# Shaping a Minibinder for CheW

The target is the chemotaxis protein CheW from Acidobacteriota.

Target sequence: MDAEPEAPPAPAPAPENAAVDLLAFADLVAAGQARRGAEEAEEERTYVAFRLDREEFGLPVESVREVLRVGEVTRVPQAPAHIRGVTNVRGSILPVVEIRTRIGLSPLDPGPSARIVVLEVGERALGLLVDRVTRVAKLRVSEIEPPPAEVVTARTDYVVGVAKRPEGLLILLDPGKTLVVKA

Starting binder: GPTTKELIFELRVKYHEALIALDYEFNGDDKPLTEEQDAEFDKRYNEIYEIYKAMNKILMDRLAEEEYNQ

Structure prediction before any mutation:
């Protein structure tokens, strides 16, 4: 029997608190009392973080339209490389990208935690099939470093930064270059 | 106070935080859901989405009005 490493604990905020926070924010907006993080004196960037295999990646929150459960993905004959197929999102057709293979990993066999991250820049949208969406990460700009030269290759031109986290590196992706599906 | 664009941004942050928290409640251990759990997950997922959708429409309409009146 293979001894597999135990998955790290998944310390998540209580779901009722997060939904209550959303409702409270909505109420404050309606009352004209909402504040952006009060006393914001430092430039921050916010990312939706997700996992591919053992690595964690981030896309700017403003580029992530939504996160979907994995539904049926229909193959499209002669589609570009790394297009897994299309899926139906509320009556609209969304291309689904197998991003694991773009970064040199084996294709995902989706488990219960697999998600489709809907990446949208301007009028272009793609779904990214990911192993799990892990958190919203708020980073100060000073915490973001350029990618090491060893990481920057022709196959990784969509990597624009890295940030050190207690759980490991967060690899930051350029939304526009991530939308470009190439062989 | 915050601009309408800043409120739209914060709304999206809170939306994703709510979905991720729900996801950990139901799928944190990677076990398949029972049919009953799956239905409850879908119900709560859709409730969060509907809050987001309604507020996003209000804020987007406000933004459009502000830009028209410039």
């Amino acid at each position: 029997m293979d001894a597999e490493p135990e998955a790290p604990p998944a310390p998540a905020p209580a779901p009722e608190n997060a939904a209550v926070d959303l409702l409270a924010f909505a109420d404050l907006v309606a009352a004209g009392q909402a504040r952006r993080g009060a006393e914001e004196a430092e430039e921050e960037r916010t990312y939706v973080a997700f996992r591919l295999d053992r690595e964690e990646f981030g896309l700017p929150v403003e580029s992530v339209r939504e996160v979907l459960r994995v539904g049926e993905v229909t193959r499209v004959p002669q589609a570009p490389a790394h297009i897994r197929g299309v899926t139906n999102v509320r009556g609209s057709i969304l291309p689904v990208v197998e991003i694991r293979t773009r970064i040199g990993l084996s294709p995902l066999d989706p488990g219960p935690s697999a998600r489709i991250v809907v990446l949208e820049v301007g009028e272009r949208a793609l779904g990214l099939l990911v192993d799990r969406v892990t958190r919203v990460a708020k980073l100060r700009v000073s915490e973001i470093e350029p990618p090491p030269a060893e990481v920057v290759t022709a196959r990784t031109d969509y990597v624009v930064g890295v940030a050190k986290r207690p759980e490991g590196l967060l690899i930051l992706l350029d939304p526009g270059k991530t939308l470009v599906v190439k062989a | 106070g915050p601009t309408t664009k800043e409120l739209i941004f914060e709304l999206r942050v809170k939306y994703h935080e709510a979905l991720i928290a729900l996801d950990y409640e139901f799928n944190g251990d990677d076990k398949p859901l029972t049919e009953e759990q799956d239905a409850e997950f879908d119900k709560r997922y859709n409730e969060i989405y509907e809050i987001y959708k309604a507020m996003n429409k209000i804020l987007m309409d406000r933004l459009a009005e502000e830009e028209y009146n410039q």

Every structure and binding effect described here is a computed prediction, not a measurement.

## The two helices and their connecting loop

What happens when the binder takes V13W in its first helix, with D38E and D42W in its second? The variant comes out far behind in the prediction against the starting design, our reference. Originally, Val13 rests against target Val61, while Asp38 and Asp42 form salt bridges with target Arg69. The variant cannot be placed reliably on CheW. Bulky tryptophans may crowd the interface, but no single mutation can be blamed.

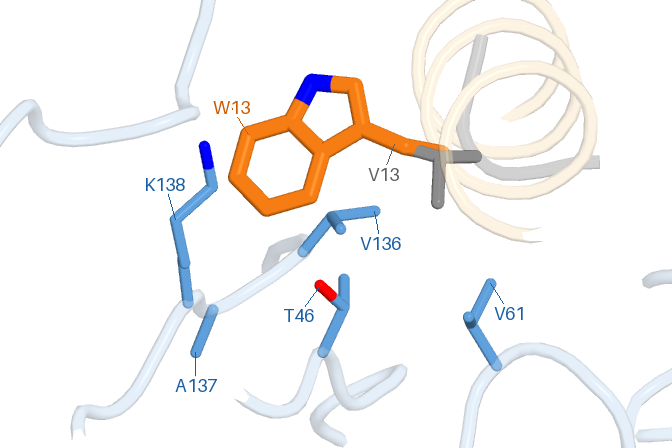
V13W, with the old side chain gray, the new one orange, and target residues including Thr46, Val61 and Val136 blue. Throughout, dashed lines are the polar contacts of just the one model drawn; only those that persist from model to model count as bonds in the text.

Does a longer amide in the first helix, N27Q, matter? The prediction comes out about level, so the reference stays. The backbone of Asn27 hydrogen-bonds to target Ser113 and Arg132, which Gln27 only grazes. Binder Asp30 also loses a salt bridge, while Met55 gains contact with target Ala30. These contacts do not explain why so little changes overall.

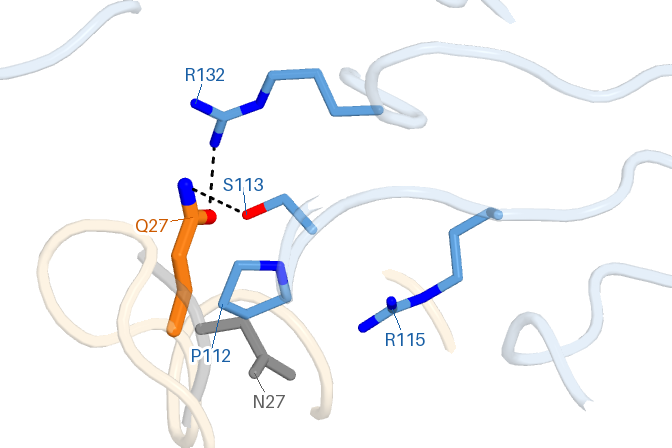
N27Q beside target Pro112, Ser113, Arg115 and Arg132.

What about removing a charge from the connecting loop with D30Q? This variant falls behind in the prediction. Asp30 makes a hydrogen bond to target Ser113 and a salt bridge to target Arg132. Neutral Gln30 keeps neither, and the backbone bonds of binder Asn27 disappear too, suggesting that the aspartate helps seat this region.

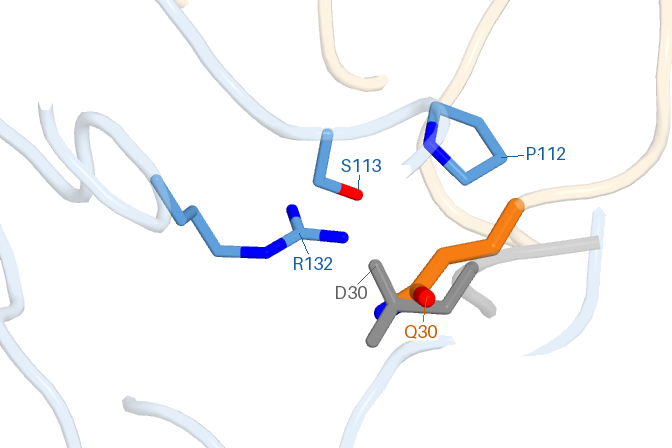
D30Q near target Pro112, Ser113 and Arg132.

How does the first helix respond to a small hydroxyl, A18S? The predicted result is roughly a tie, and alanine stays. Either side chain touches the target's own Ala18. A few packing contacts vanish elsewhere, at little apparent cost.

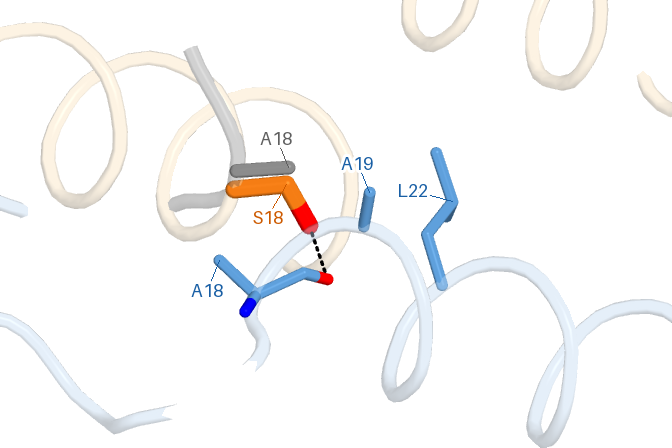
A18S facing target Ala18, Ala19 and Leu22.

What if V13W is combined with nearby E17L and with R44I in the second helix? The prediction puts this variant far behind. In the reference, Val13 and Glu17 lie against target Val61 and Val136 respectively, and binder Arg44 hardly reaches CheW. The variant has no dependable bound arrangement. Tryptophan at 13 is a suspect shared with the earlier triple variant, though it has not been tested alone.

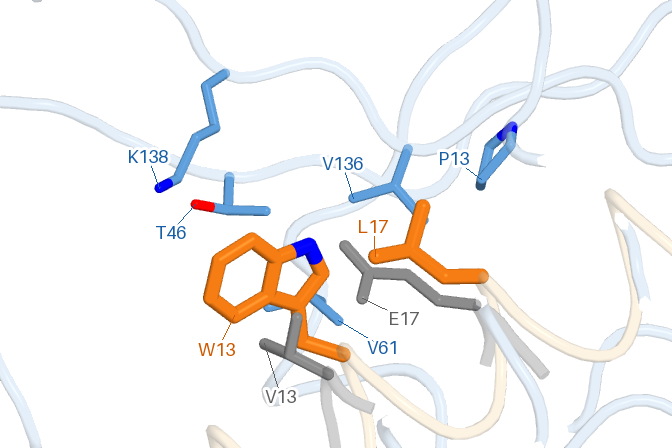
V13W and E17L among target Thr46, Val61, Val136 and Lys138.

## The acidic pair on the second helix

What does a hydrophobic side chain do here, as in D38L? It comes out behind in the prediction. Leu38 still lies against target Arg69, but cannot form the aspartate's salt bridge. Packing alone seems a poor substitute for pairing opposite charges.

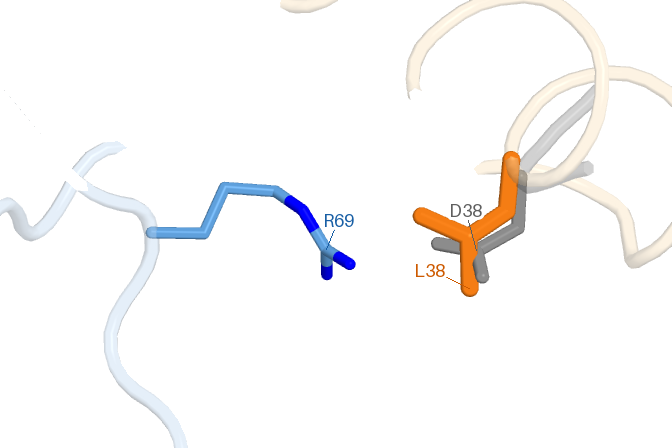
D38L next to target Arg69.

And one helical turn along, with D42I? This variant also lands behind in the prediction. The salt bridge from Asp42 to target Arg69 gives way to a glancing contact. Both this mutation and D38L also cost binder Asn27 its bond to target Ser113, but the simplest inference is that Arg69 favors having both acidic partners.

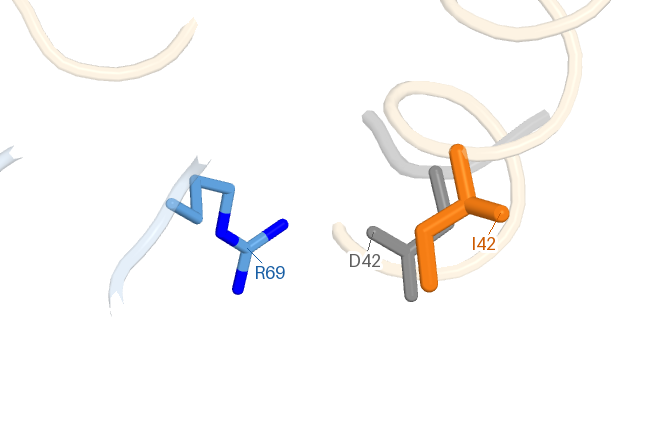
D42I next to target Arg69.

## The middle of the first helix

What follows from removing a ring hydroxyl with Y15F? The variant comes out ahead in the prediction and becomes the reference. Phe15 leans on target Glu66 just as tyrosine does. Elsewhere, binder His16 gains packing with target Val61, Glu17 a salt bridge with target Lys138, and Tyr45 a hydrogen bond with target Glu66. Contacts with target Ala12 and Pro15 fade. The benefit may come from a subtle reseating of the binder.

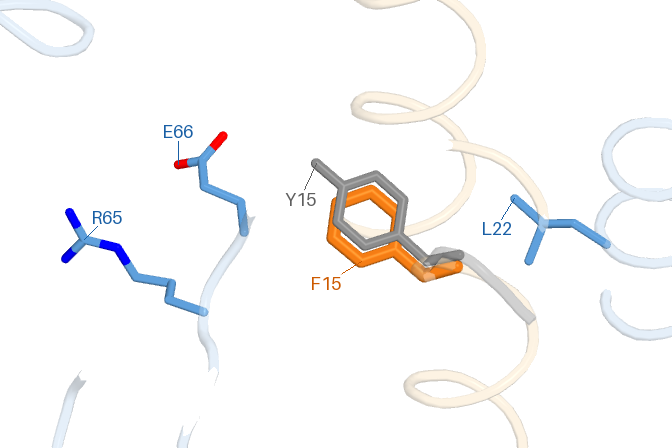
Y15F with target Leu22, Arg65 and Glu66.

How does the neighboring mutation H16L fare? It moves ahead in the prediction, so the reference now carries Phe15 and Leu16. Leucine keeps histidine's contacts with target Val61, Val64 and Glu66, but gives up Val48 and a hydrogen bond to the Val64 backbone. Binder Leu19 now reaches target Glu66, while the Glu17 salt bridge goes. A nonpolar side chain plausibly suits this valine-rich patch because it costs less to strip of water.

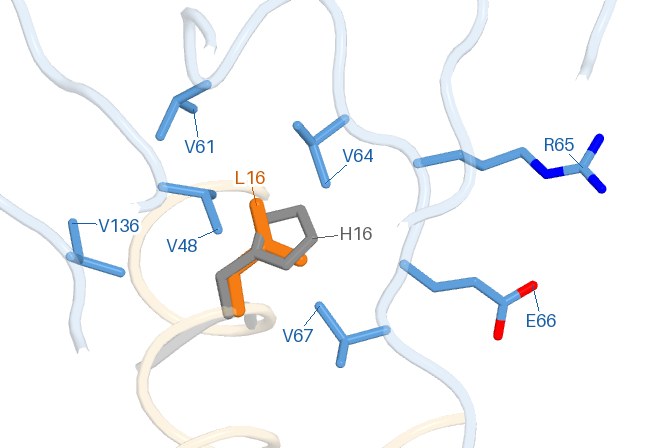
H16L among target Val48, Val61, Val64 and Glu66.

What if a flexible, charged side chain becomes aromatic, as in R12Y? The variant ends up far behind in the prediction. Arg12 lies along target Val61 and hydrogen-bonds to the backbone of target Glu62 and Val64. With tyrosine, no trustworthy complex emerges. A rigid ring probably cannot reproduce the way arginine reaches those backbone groups.

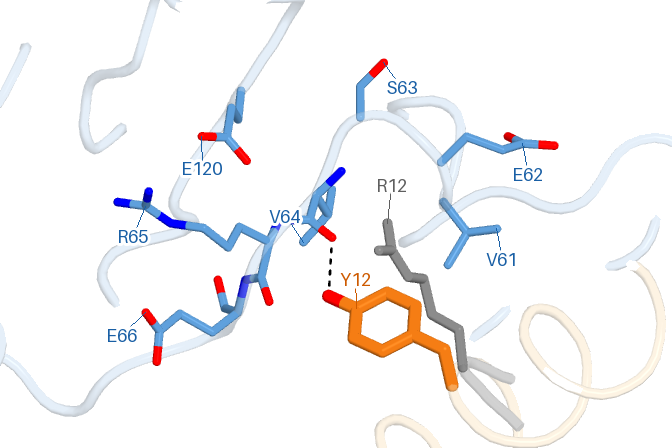
R12Y near target Val61, Glu62, Val64 and Arg65.

## Across both helices

What do D23Q and N27Q in the first helix do together with F41Y in the second? They come out ahead in the prediction, and all three enter the reference. Gln23 trades aspartate's salt bridge with target Arg115 for hydrogen bonds to that arginine and the backbone of target Val133. Where Asn27 only brushes Arg115, Gln27 bonds to it and to the backbone of target Pro112.

Tyr41 keeps phenylalanine's contact with target Arg69 and adds its own bond to Arg115. This polar network may explain the gain, but the credit belongs to the set: N27Q alone makes little difference in the starting design.

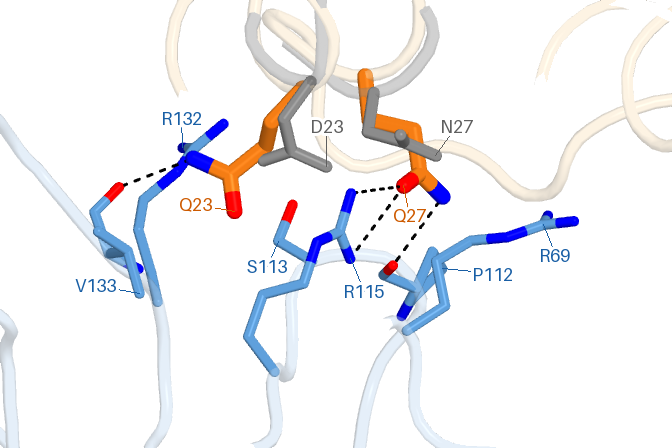
D23Q and N27Q with target Pro112, Arg115 and Val133.

What comes of smaller side chains, L11V in the first helix with Y41L and Y45T in the second? The prediction leaves this variant far behind. Val11 still meets target Phe25, and Leu41 still meets target Arg69, but the bond from position 41 to target Arg115 is gone. Thr45 makes no lasting contact, whereas Tyr45 bonds to target Glu66 and the Val67 backbone. Losing the tyrosines' reach is a likely cause, although the mutations are not separated.

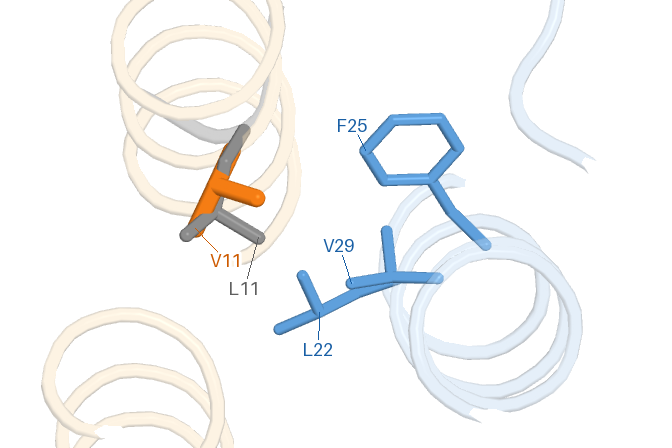
L11V facing target Leu22, Phe25 and Val29.

Does a more polar ring early in the first helix, F9H, change things? It comes out about even in the prediction, and Phe9 stays. Packing against target Val61 and Glu62 is exchanged for a hydrogen bond to Glu62, while binder Arg12 and Tyr24 each lose a bond to the target backbone. Either ring appears acceptable.

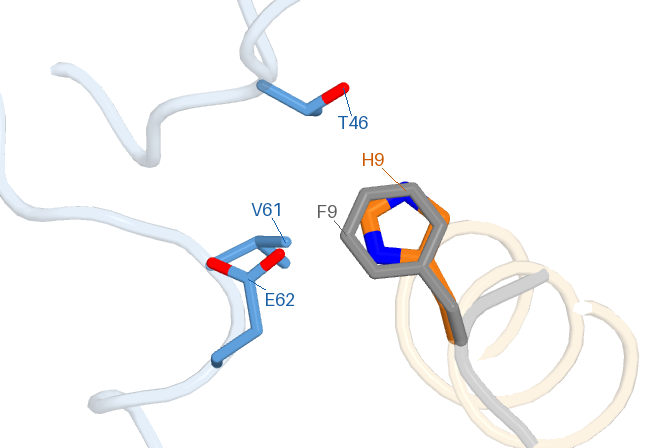
F9H beside target Thr46, Val61 and Glu62.

How does R12Y behave alongside G1W at the binder's tip and M55Y in the second helix? This combination comes out far behind in the prediction. Unlike glycine, Trp1 rests on target Arg35. Tyr12 bonds to the target backbone at Val64 and Arg65 instead of Glu62 and Val64. Tyr55 keeps target Ala26, swaps Val29 for Ala30, and bonds to Asp27.

Meanwhile, binder Leu16 loses target Glu66, and Asp38 loses its backbone bond to target Arg69. The contacts alone do not explain so large a drop, though R12Y by itself is also strongly disfavored.

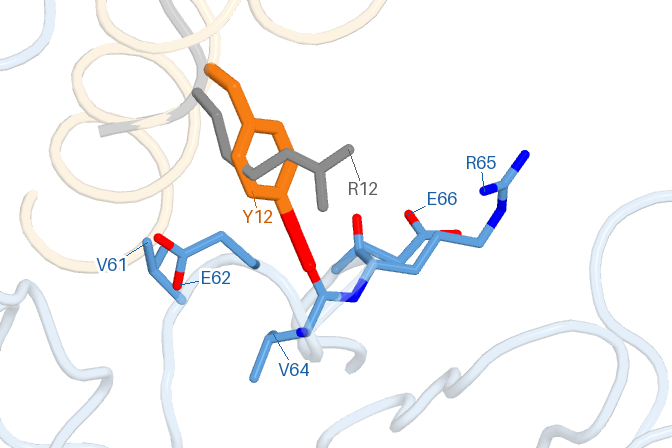
R12Y with target Val61, Glu62, Val64, Arg65 and Glu66.

## The binding face of the first helix

What about exchanging one positive side chain for another, R12K? The two run about level in the prediction, and arginine stays. Lys12 preserves the packing with target Val61 and the bonds to the Glu62 and Val64 backbone. Set beside tyrosine, this suggests a preference for a long, flexible, positively charged hydrogen-bond donor.

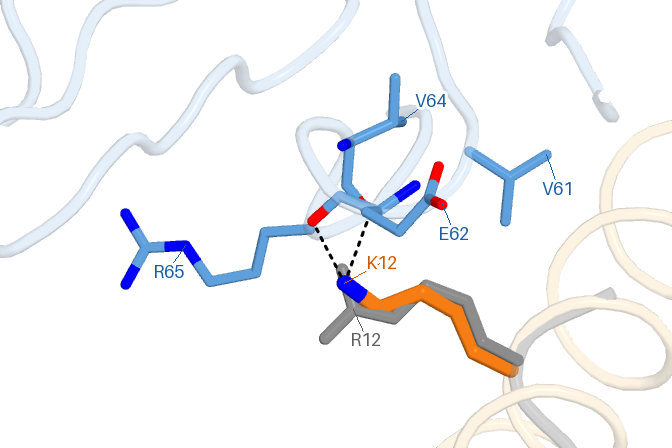
R12K near target Val61, Glu62, Val64 and Arg65.

Does deleting a methyl group with A18G matter? The prediction is essentially unchanged, and so alanine is kept. Gly18 loses most contact with target Ala18, while binder Ile48 and Ile51 pick up target Ala18 and Ala19 respectively, and some packing slips elsewhere. As with serine, the alanine side chain seems dispensable.

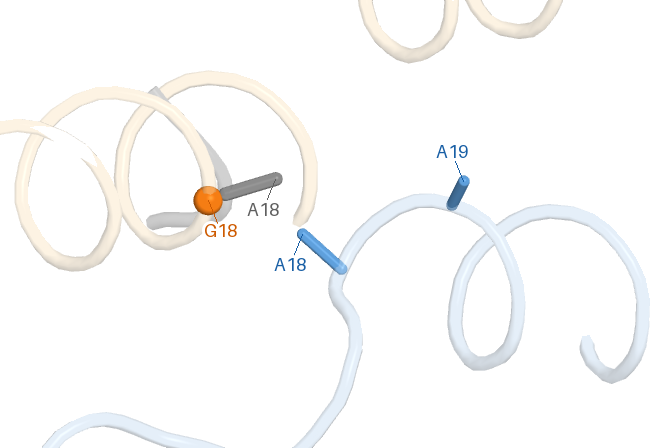
A18G facing target Ala18 and Ala19.

## The whole interface

The best design carries Y15F, H16L, D23Q, N27Q and F41Y. It comes out far ahead of the start in the prediction, with a confidently modelled interface.

Final binder: GPTTKELIFELRVKFLEALIALQYEFQGDDKPLTEEQDAEYDKRYNEIYEIYKAMNKILMDRLAEEEYNQ

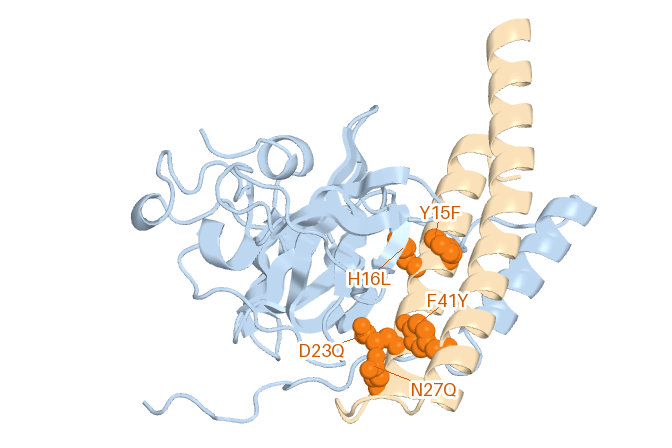
The final complex, with the target pale blue, the binder pale orange and the side chains that differ from the start as orange spheres.

What, then, does CheW want from a binder? In the middle of the first helix, the predictions favor nonpolar Phe15 and Leu16 against the target stretch from Val61 to Glu66, with arginine or lysine at 12 to reach its backbone. Around target Arg115, they favor binder Gln23, Gln27 and Tyr41 as a hydrogen-bonding group. They also favor keeping binder Asp30 near target Ser113, Asp38 and Asp42 beside target Arg69, and probably Tyr45 for its reach to target Glu66 and Val67.

Binder position 9 tolerates either ring tried, and 18 accepts several small residues. The predictions argue against tyrosine at 12, against neutralizing the aspartates at 30, 38 or 42, and, less certainly, against tryptophan at 13 or shorter side chains at 41 and 45.